The starting design is a helical minibinder of 90 residues, and it settles into no reliable position on its target, ribosomal-protein-alanine N-acetyltransferase. All structures and binding effects described here come from computation, not experiment.

Target sequence: MSRCHGNDAKIREASVNDIDEVYLIERLSFHEQEVYPKDLLKFYLSIAPKTFLVAEVGGKIVGYVIAVIRRGYIGHIVSIAVNPSFRGKGFGKLLMIKIEETLKILGCAVLRLEVKKTNIVARNLYLKIGFVEAYEVPNYYFNGCDAIVMFKLLPECRQTLV

Starting design: MSEEEEEEEEIEEDEAFEPLVMAIIMLGVSAEEAKALARALIKVFREEFGPDFSGEALIRAFRRLAEENPEAAREVLERLRRIAEREASQ

Here is the predicted structure of the unmutated complex.
């Protein structure tokens, strides 16, 4: 028996006022050369406002996820991170669940992401929630780290209020 | 041989092509439709995910979905069929 954590977080669409906190989480989470600059974060917010989500606890942004829709049916999760001080509490899974539901509503049939081959924790989370590993991309990240491309097939959205 | 025929032969040489066809047939699709669909799906996914994508990953994805919700696998196949038909008309 286990207890789900993350129920004390509010998941909502980001606004321009969230960018500084999202950028801080980016800097805490990724190598300097892989960090999205603020202008890129603002760009994503402008083109994908419905799929740029933040997790908020007590007015503090503790995590985020950004996805874009490609070809009309592929939800490409381009960045996701949780503030290191808030990891291990289920916020990453909650963000993935919410972005999946959002992308389903928007008509996506496939989710896609890339993850560092060495990020065993994230890979295991994605496998557990239904992603499969498709292939490796050599030298995808700075310093030559390989990526694993993963995807998940989505059934049609059913609007169910629970 | 046309470029299209060469592409079809290359896709059908994927080790997962025949198992993917069989998986689609088991969902109630005729053998001829299942072959066309498997080719189209592999082609569409290779265009999005890169040339190293294979039908094996699709089979794993369908199996994962079917294990959790067999009806969902059929829904996904129908969605992907419509997408593949749309892409093939281009």
């Amino acid at each position: 028996m286990s207890r789900c954590h993350g129920n004390d977080a509010k998941i909502r669409e980001a606004s321009v006022n969230d960018i500084d906190e999202v950028y801080l989480i980016e800097r805490l989470s990724f190598h300097e050369q892989e960090v999205y600059p603020k202008d890129l974060l603002k760009f994503y917010l402008s083109i994908a406002p419905k799929t740029f989500l933040v997790a908020e606890v007590g007015g503090k942004i503790v995590g985020y996820v950004i996805a874009v829709i490609r070809r009309g049916y592929i939800g490409h999760i381009v960045s996701i991170a949780v503030n290191p001080s808030f990891r291990g509490k289920g916020f990453g899974k909650l963000l993935m669940i919410k972005i999946e539901e959002t992308l389903k509503i928007l008509g996506c049939a496939v989710l896609r992401l890339e993850v560092k081959k060495t990020n065993i924790v994230a890979r295991n989370l994605y496998l557990k929630i239904g992603f499969v590993e498709a292939y490796e991309v050599p030298n995808y990240y700075f310093n030559g780290c390989d990526a694993i491309v993963m995807f998940k097939l989505l059934p049609e959205c059913r609007q169910t209020l629970v | 041989m046309s470029e299209e025929e060469e592409e079809e032969e290359e896709i059908e040489e994927d080790e997962a092509f025949e198992p993917l066809v069989m998986a689609i047939i088991m969902l109630g699709v005729s053998a001829e439709e299942a072959k066309a669909l498997a080719r189209a799906l592999i082609k569409v996914f290779r265009e999005e995910f890169g040339p190293d994508f294979s039908g094996e990953a699709l089979i794993r994805a369908f199996r994962r979905l079917a294990e959790e919700n067999p009806e969902a696998a059929r829904e996904v196949l129908e969605r992907l069929r419509r997408i593949a038909e749309r892409e093939a008309s281009q």

Every change is to a binder residue, and each design is compared with the working design, the best one up to that point.

The first design makes V76T in helix 5, where the valine has no dependable contacts to read. It is predicted to outperform the start and becomes the working design. T76 hydrogen bonds to the backbone of target L154, so adding a hydroxyl to a side chain of similar shape may help seat this helix.

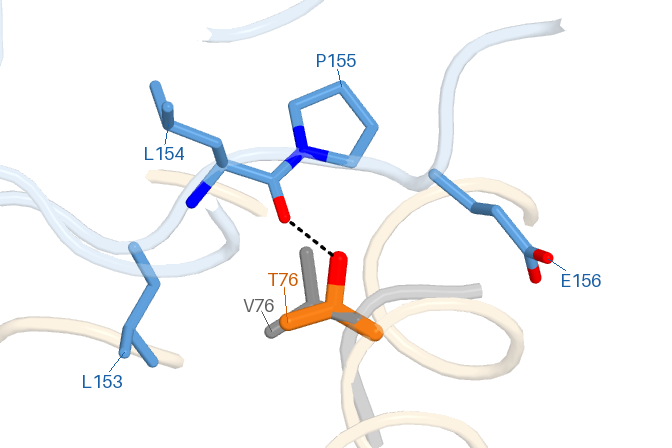
V76T beside target L153, L154, P155 and E156, with the old side chain gray, the new one orange and target residues blue. Only one of the repeated predictions is pictured each time, with dashes for its possible hydrogen bonds; some don't hold up in repeat predictions, and the text doesn't count them.

Next comes M22A/F45L/L65M. M22 makes no lasting contact, F45 in helix 3 lies against target V110, F151 and L153, and L65 in helix 4 touches target P155. The set is predicted to be very detrimental to binding, and the pose becomes uncertain. Shrinking F45 could leave its hydrophobic patch underfilled, though the other changes may contribute.

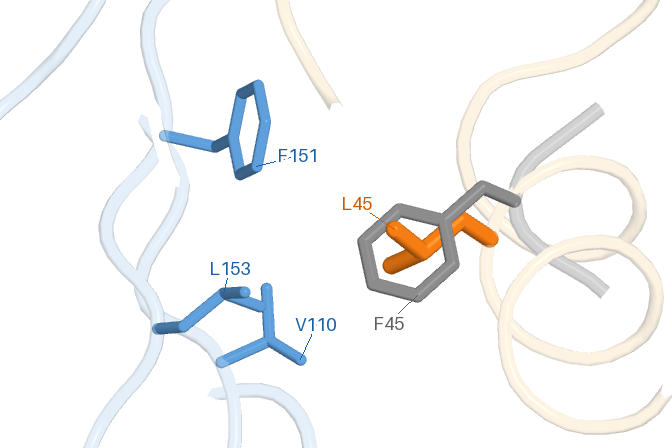
F45L with target V110, F151 and L153.

In E48Q/F62M/L80M/R82Q, the original E48 forms salt bridges with target R70 and R112, rests on I74 and makes a backbone hydrogen bond to R112. F62 and L80 lean on target L153, while R82 grazes E156. Swapping in this set is expected to leave a weaker binder, and no clear pose emerges. Glutamine keeps the length of E48 but drops the charge that suits the arginines, which is one plausible cost.

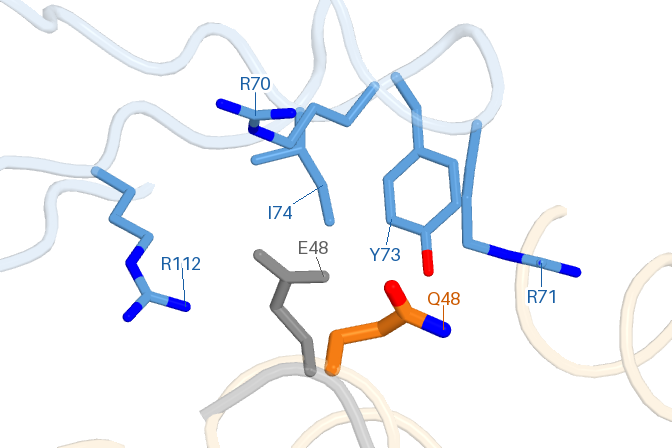
E48Q among target R70, R71, Y73, I74 and R112.

E48D/L65K/R86D alters the same glutamate, the leucine on target P155, and an arginine that brushes target R71 and Y73. It is predicted to underperform the working design by a wide margin, with no settled placement. Aspartate keeps the charge but may be too short to span the arginines, and lysine brings a charge to a nonpolar contact.

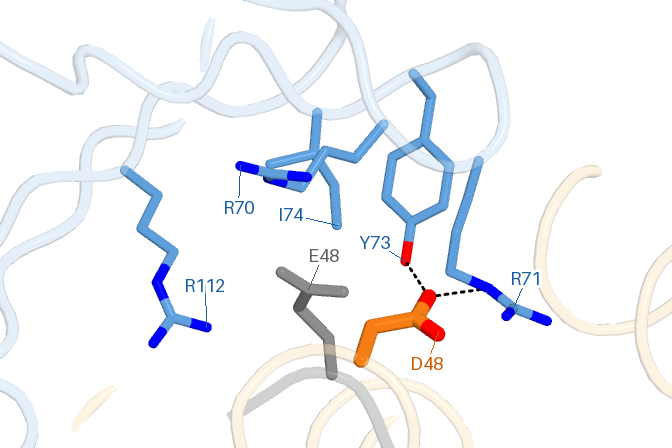
E48D with target R70, R71, Y73, I74 and R112.

F45Q/E48P/F62I/E87D replaces both phenylalanines that meet target L153, the arginine-bound E48, and E87, which pairs with target R71. The computed effect on binding is severely harmful, and the binder has no definite position. Likely reasons include a polar group on the hydrophobic patch and a proline that removes the acid and may distort helix 3.

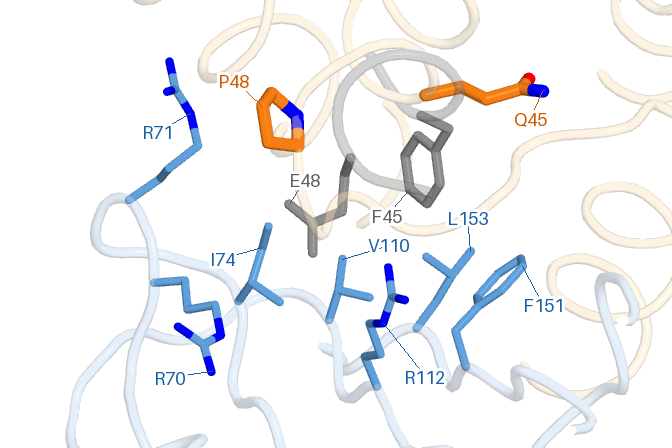
E48P and F45Q facing target R70, R71, I74, V110, R112, F151 and L153.

R79Q is tried alone. The arginine, in helix 5, hydrogen bonds to the backbone of target G107 and lies along A109 and E156. The swap is predicted to give a weaker binder, and its pose is unresolved. In this background, the arginine's long reach to the target backbone may help hold the helix down.

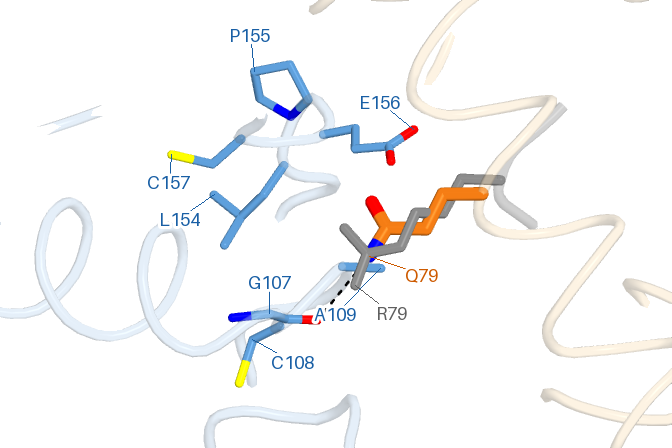
R79Q near target G107, C108, A109 and L154 through C157.

F45L/R82L/E87D combines changes to the ring on the hydrophobic patch, the arginine at the edge of target E156, and the glutamate paired with target R71. Its predicted binding falls far below the working design's, without a trustworthy pose. Reduced packing at 45 and a shorter acid at 87 could both be involved.

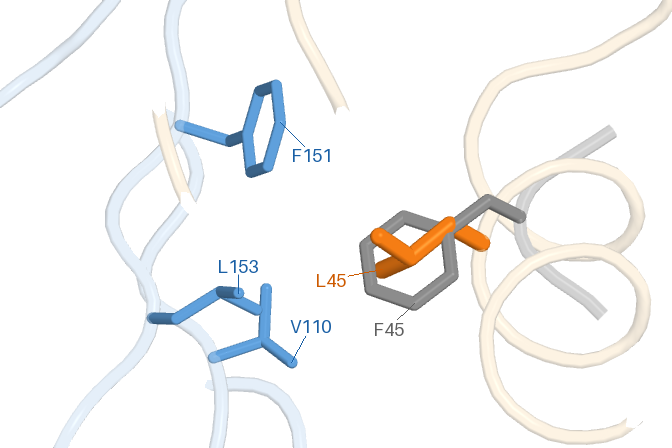
F45L against target V110, F151 and L153.

F49W/F62I/L80M/E87I includes F49, which nestles among target R112, Y135, V149 and F151 and makes a backbone hydrogen bond to Y135. F62 and L80 touch target L153, and E87 supplies the salt bridge to R71. The set is modelled as detrimental to binding and leaves the placement in doubt. Tryptophan may be too large for the F49 site, and isoleucine cannot pair with arginine.

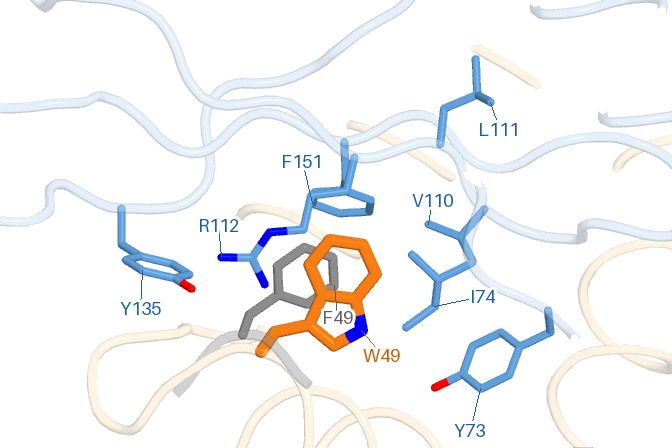
F49W with target Y73, I74, V110, L111, R112, Y135 and F151.

F45K/A61E/R64K changes F45 and A61, both in contact with target F151 and L153, along with R64, which hydrogen bonds to the backbone of target L127 and F131 and touches G130. A much weaker binder is predicted, with no stable pose. Burying charges at 45 and 61 against nonpolar side chains is the likeliest problem.

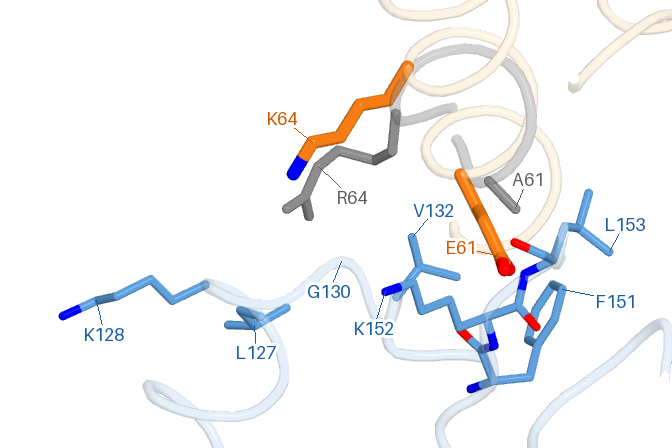
R64K and A61E laid onto the earlier design's pose, near target L127, G130, V132, F151 and L153.

F45L now appears by itself, replacing the ring that covers target V110, F151 and L153. It is predicted to underperform the working design, and the pose is again uncertain. Hydrophobicity alone seems insufficient here, probably because leucine lacks the broad aromatic face. The earlier sets containing F45L fare worse still, so their other changes likely add to the loss.

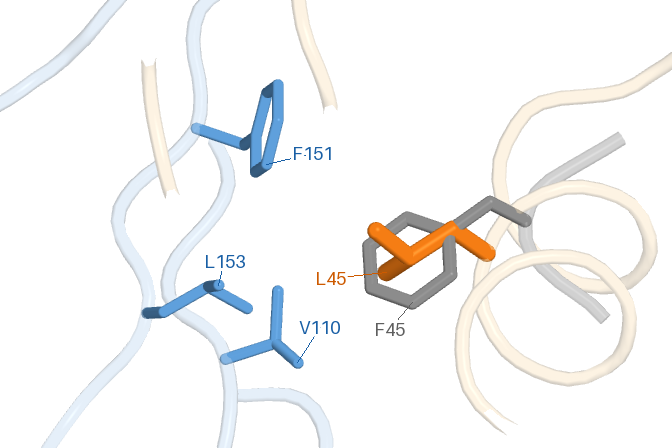
The single change F45L beside target V110, F151 and L153.

D52Q/E75D alters a loop residue and a helix 5 residue, neither of which holds a consistent contact. The pair is predicted to be highly beneficial for binding and becomes the working design. D75 forms a salt bridge with target R158, and Q52 just reaches target E136. The shorter acid may position its charge better, while neutralizing 52 may ease repulsion from E136. Their shares cannot be separated.

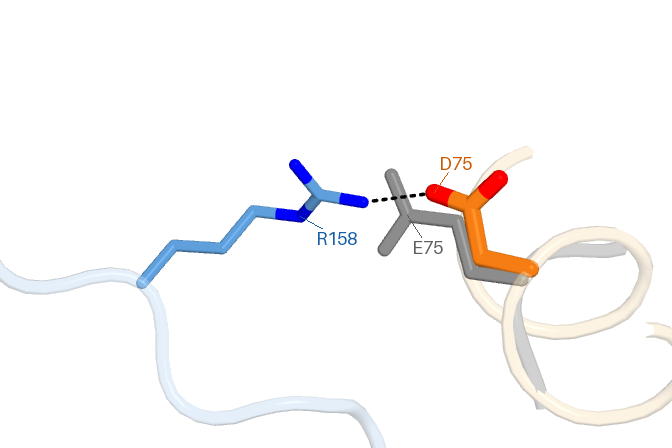
E75D and target R158.

In F53G/R60W/F62Y/I83W, loop residue F53 starts against target A134 and F151, and R60 hydrogen bonds to the backbone of E133. F62 rests on target L153 and I83 on Y73. Swapping these in is expected to weaken binding greatly, and no dependable pose remains. Glycine gives up the ring's packing, and the larger aromatics may crowd the interface.

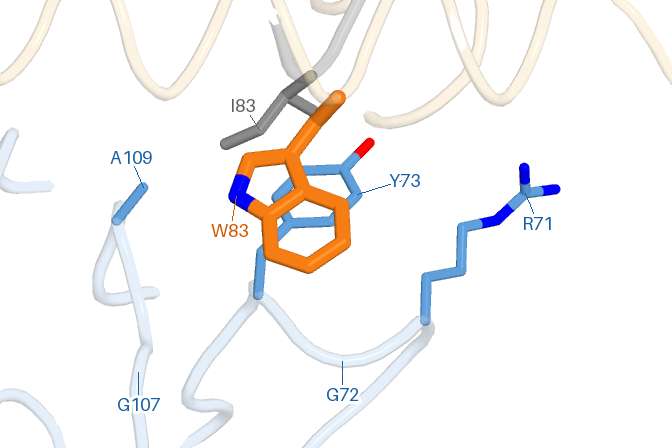
I83W near target R71, G72, Y73, G107 and A109.

I59V/R64K/T76V/E78R includes a return to valine at 76, where threonine now only skims target L153, L154 and P155. R64 hydrogen bonds to the backbone of target L127 and touches G130, while I59 and E78 have no regular partners. The set is predicted to outperform the working design and replaces it.

V76 packs against all the residues threonine skimmed, and K64 keeps the arginine's contacts while also reaching the backbone of target F131. V59 and R78 stay clear of the target. D75 gains contact with target P155 and a hydrogen bond to the backbone of E156, despite nearing that residue's negative charge. With threonine's early hydrogen bond already gone, a nonpolar side chain may fit better, though no change is isolated.

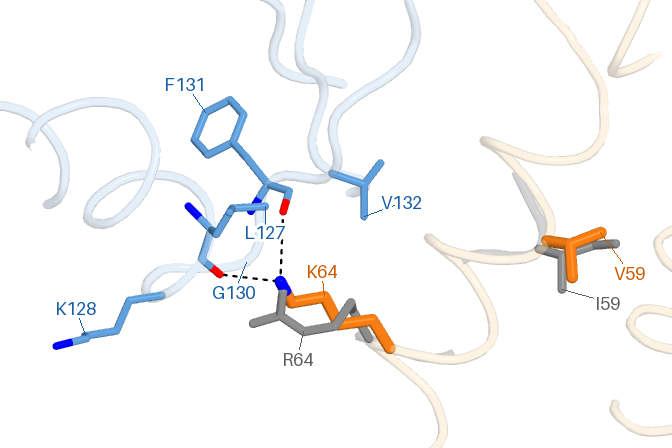
R64K and I59V with target L127, K128, G130, F131 and V132.

L80Y enlarges a helix 5 leucine that rests on target L153. The change is predicted to be very detrimental to binding. Y80 keeps that contact, adds packing and a hydrogen bond to the backbone at target A109, and binder V44 and E87 pick up target Y73. However, F53 loses target A134, L58 loses F151, and K64 loses its bond to L127. The bulky ring probably tilts the binder, trading away contacts around helix 4.

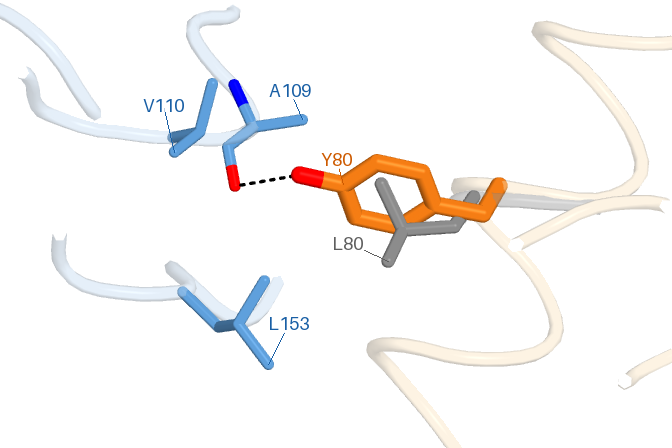
L80Y with target A109, V110 and L153.

E48I/A57M/L65Y/I83L changes the glutamate between target R70 and R112, A57 against target A134 and F151, and I83 on target Y73. L65 by now has no persistent contact. The predicted result is a far weaker binder with an undefined pose. Isoleucine forfeits the salt bridges, and methionine may not fit where alanine sits close.

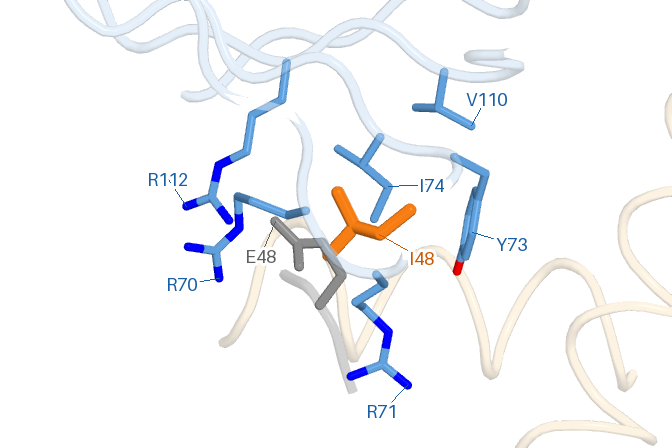
E48I laid onto the earlier design's pose, among target R70, R71, Y73, I74, V110 and R112.

In G55A/L65Q/R79Q, neither G55 nor L65 steadily engages the target. R79 hydrogen bonds to the backbone of target G107, C108, L154 and P155 and lies against A109, P155 and E156. The set is predicted to outperform the working design and is carried forward.

Q79 keeps the contacts with target A109 and E156 and the bond to L154, Q65 lightly touches L153 and P155, and A55 makes no lasting contact. D75 regains its salt bridge to target R158, although R78 nears that same positive charge and L58 loses target F151. Alanine may stabilize helix 4 better than glycine. Since R79Q alone was unfavorable earlier, the gain may come from its companions or the altered background.

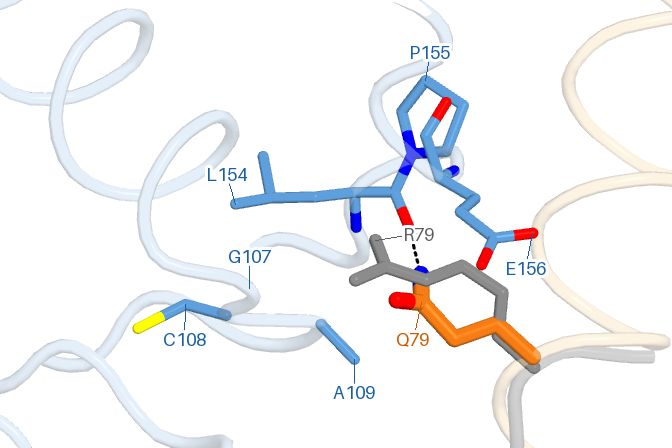
R79Q with target G107, C108, A109, L154, P155 and E156.

A57P/R60N/F62K/Q79R alters helix 4 residues that meet target A134 and F151, the E133 backbone, and L153, respectively, plus the glutamine bonded to target L154. It is computed to harm binding badly, leaving no credible pose. Proline within a helix and lysine against L153 are likelier causes than R79, which earlier working designs accommodate.

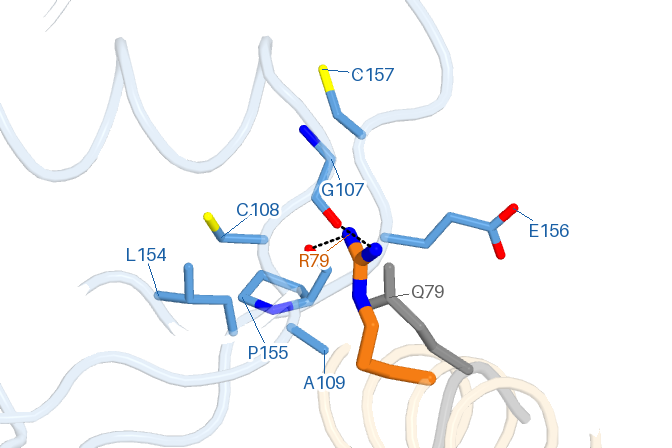
Q79R near target G107, C108, A109 and L154 through C157.

L41Y changes a helix 3 leucine with no sustained target contact. The swap is expected to make a much weaker binder, and its placement is uncertain. Interface contacts do not explain this, though tyrosine might disturb the binder's own packing.

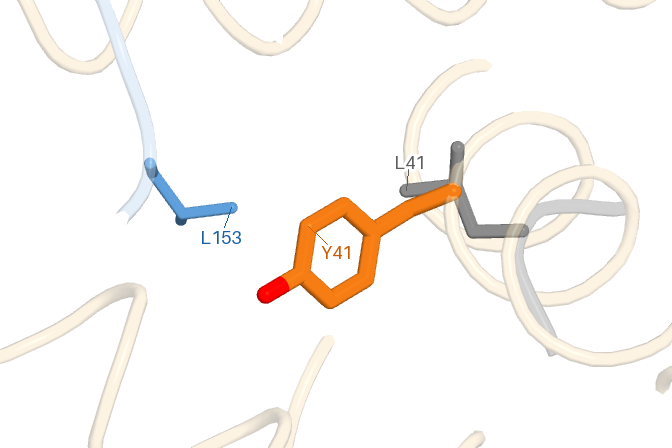
L41Y and target L153.

The best design overall is the one made by G55A/L65Q/R79Q. It carries D52Q/G55A/I59V/R64K/L65Q/E75D/E78R/R79Q relative to the start, with valine restored at 76. It is predicted to bind far better than the start, through a confidently modelled interface.

Final design: MSEEEEEEEEIEEDEAFEPLVMAIIMLGVSAEEAKALARALIKVFREEFGPQFSAEALVRAFRKQAEENPEAARDVLRQLRRIAEREASQ

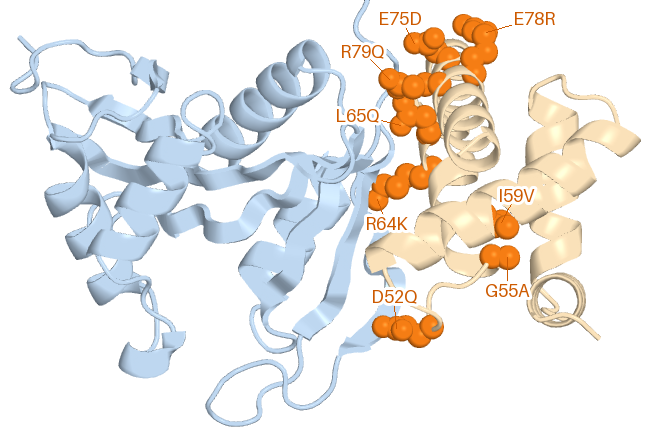
The final complex, with the target pale blue, the binder pale orange and side chains that differ from the start as orange spheres.

For this target, the predictions favor a close-fitting nonpolar cover over the strands bearing V110, A134, V149, F151 and L153. On the binder, that means phenylalanines at 45, 49, 53 and 62, small residues at 57 and 61, valine at 76, leucine at 80, and isoleucine at 83 against target Y73. Around this core they favor glutamate at 48 for target R70, R71 and R112, aspartate at 75 for target R158, and hydrogen bond donors at 60, 64 and 79 for exposed target backbone.

Single changes argue most directly against leucine at 45 and tyrosine at 41 or 80, while the choice at 76 and 79 appears to depend on the surrounding sequence. Combined changes suggest, less firmly, avoiding charges on the hydrophobic patch, prolines in the contact helices, and any shortening or neutralizing of E48.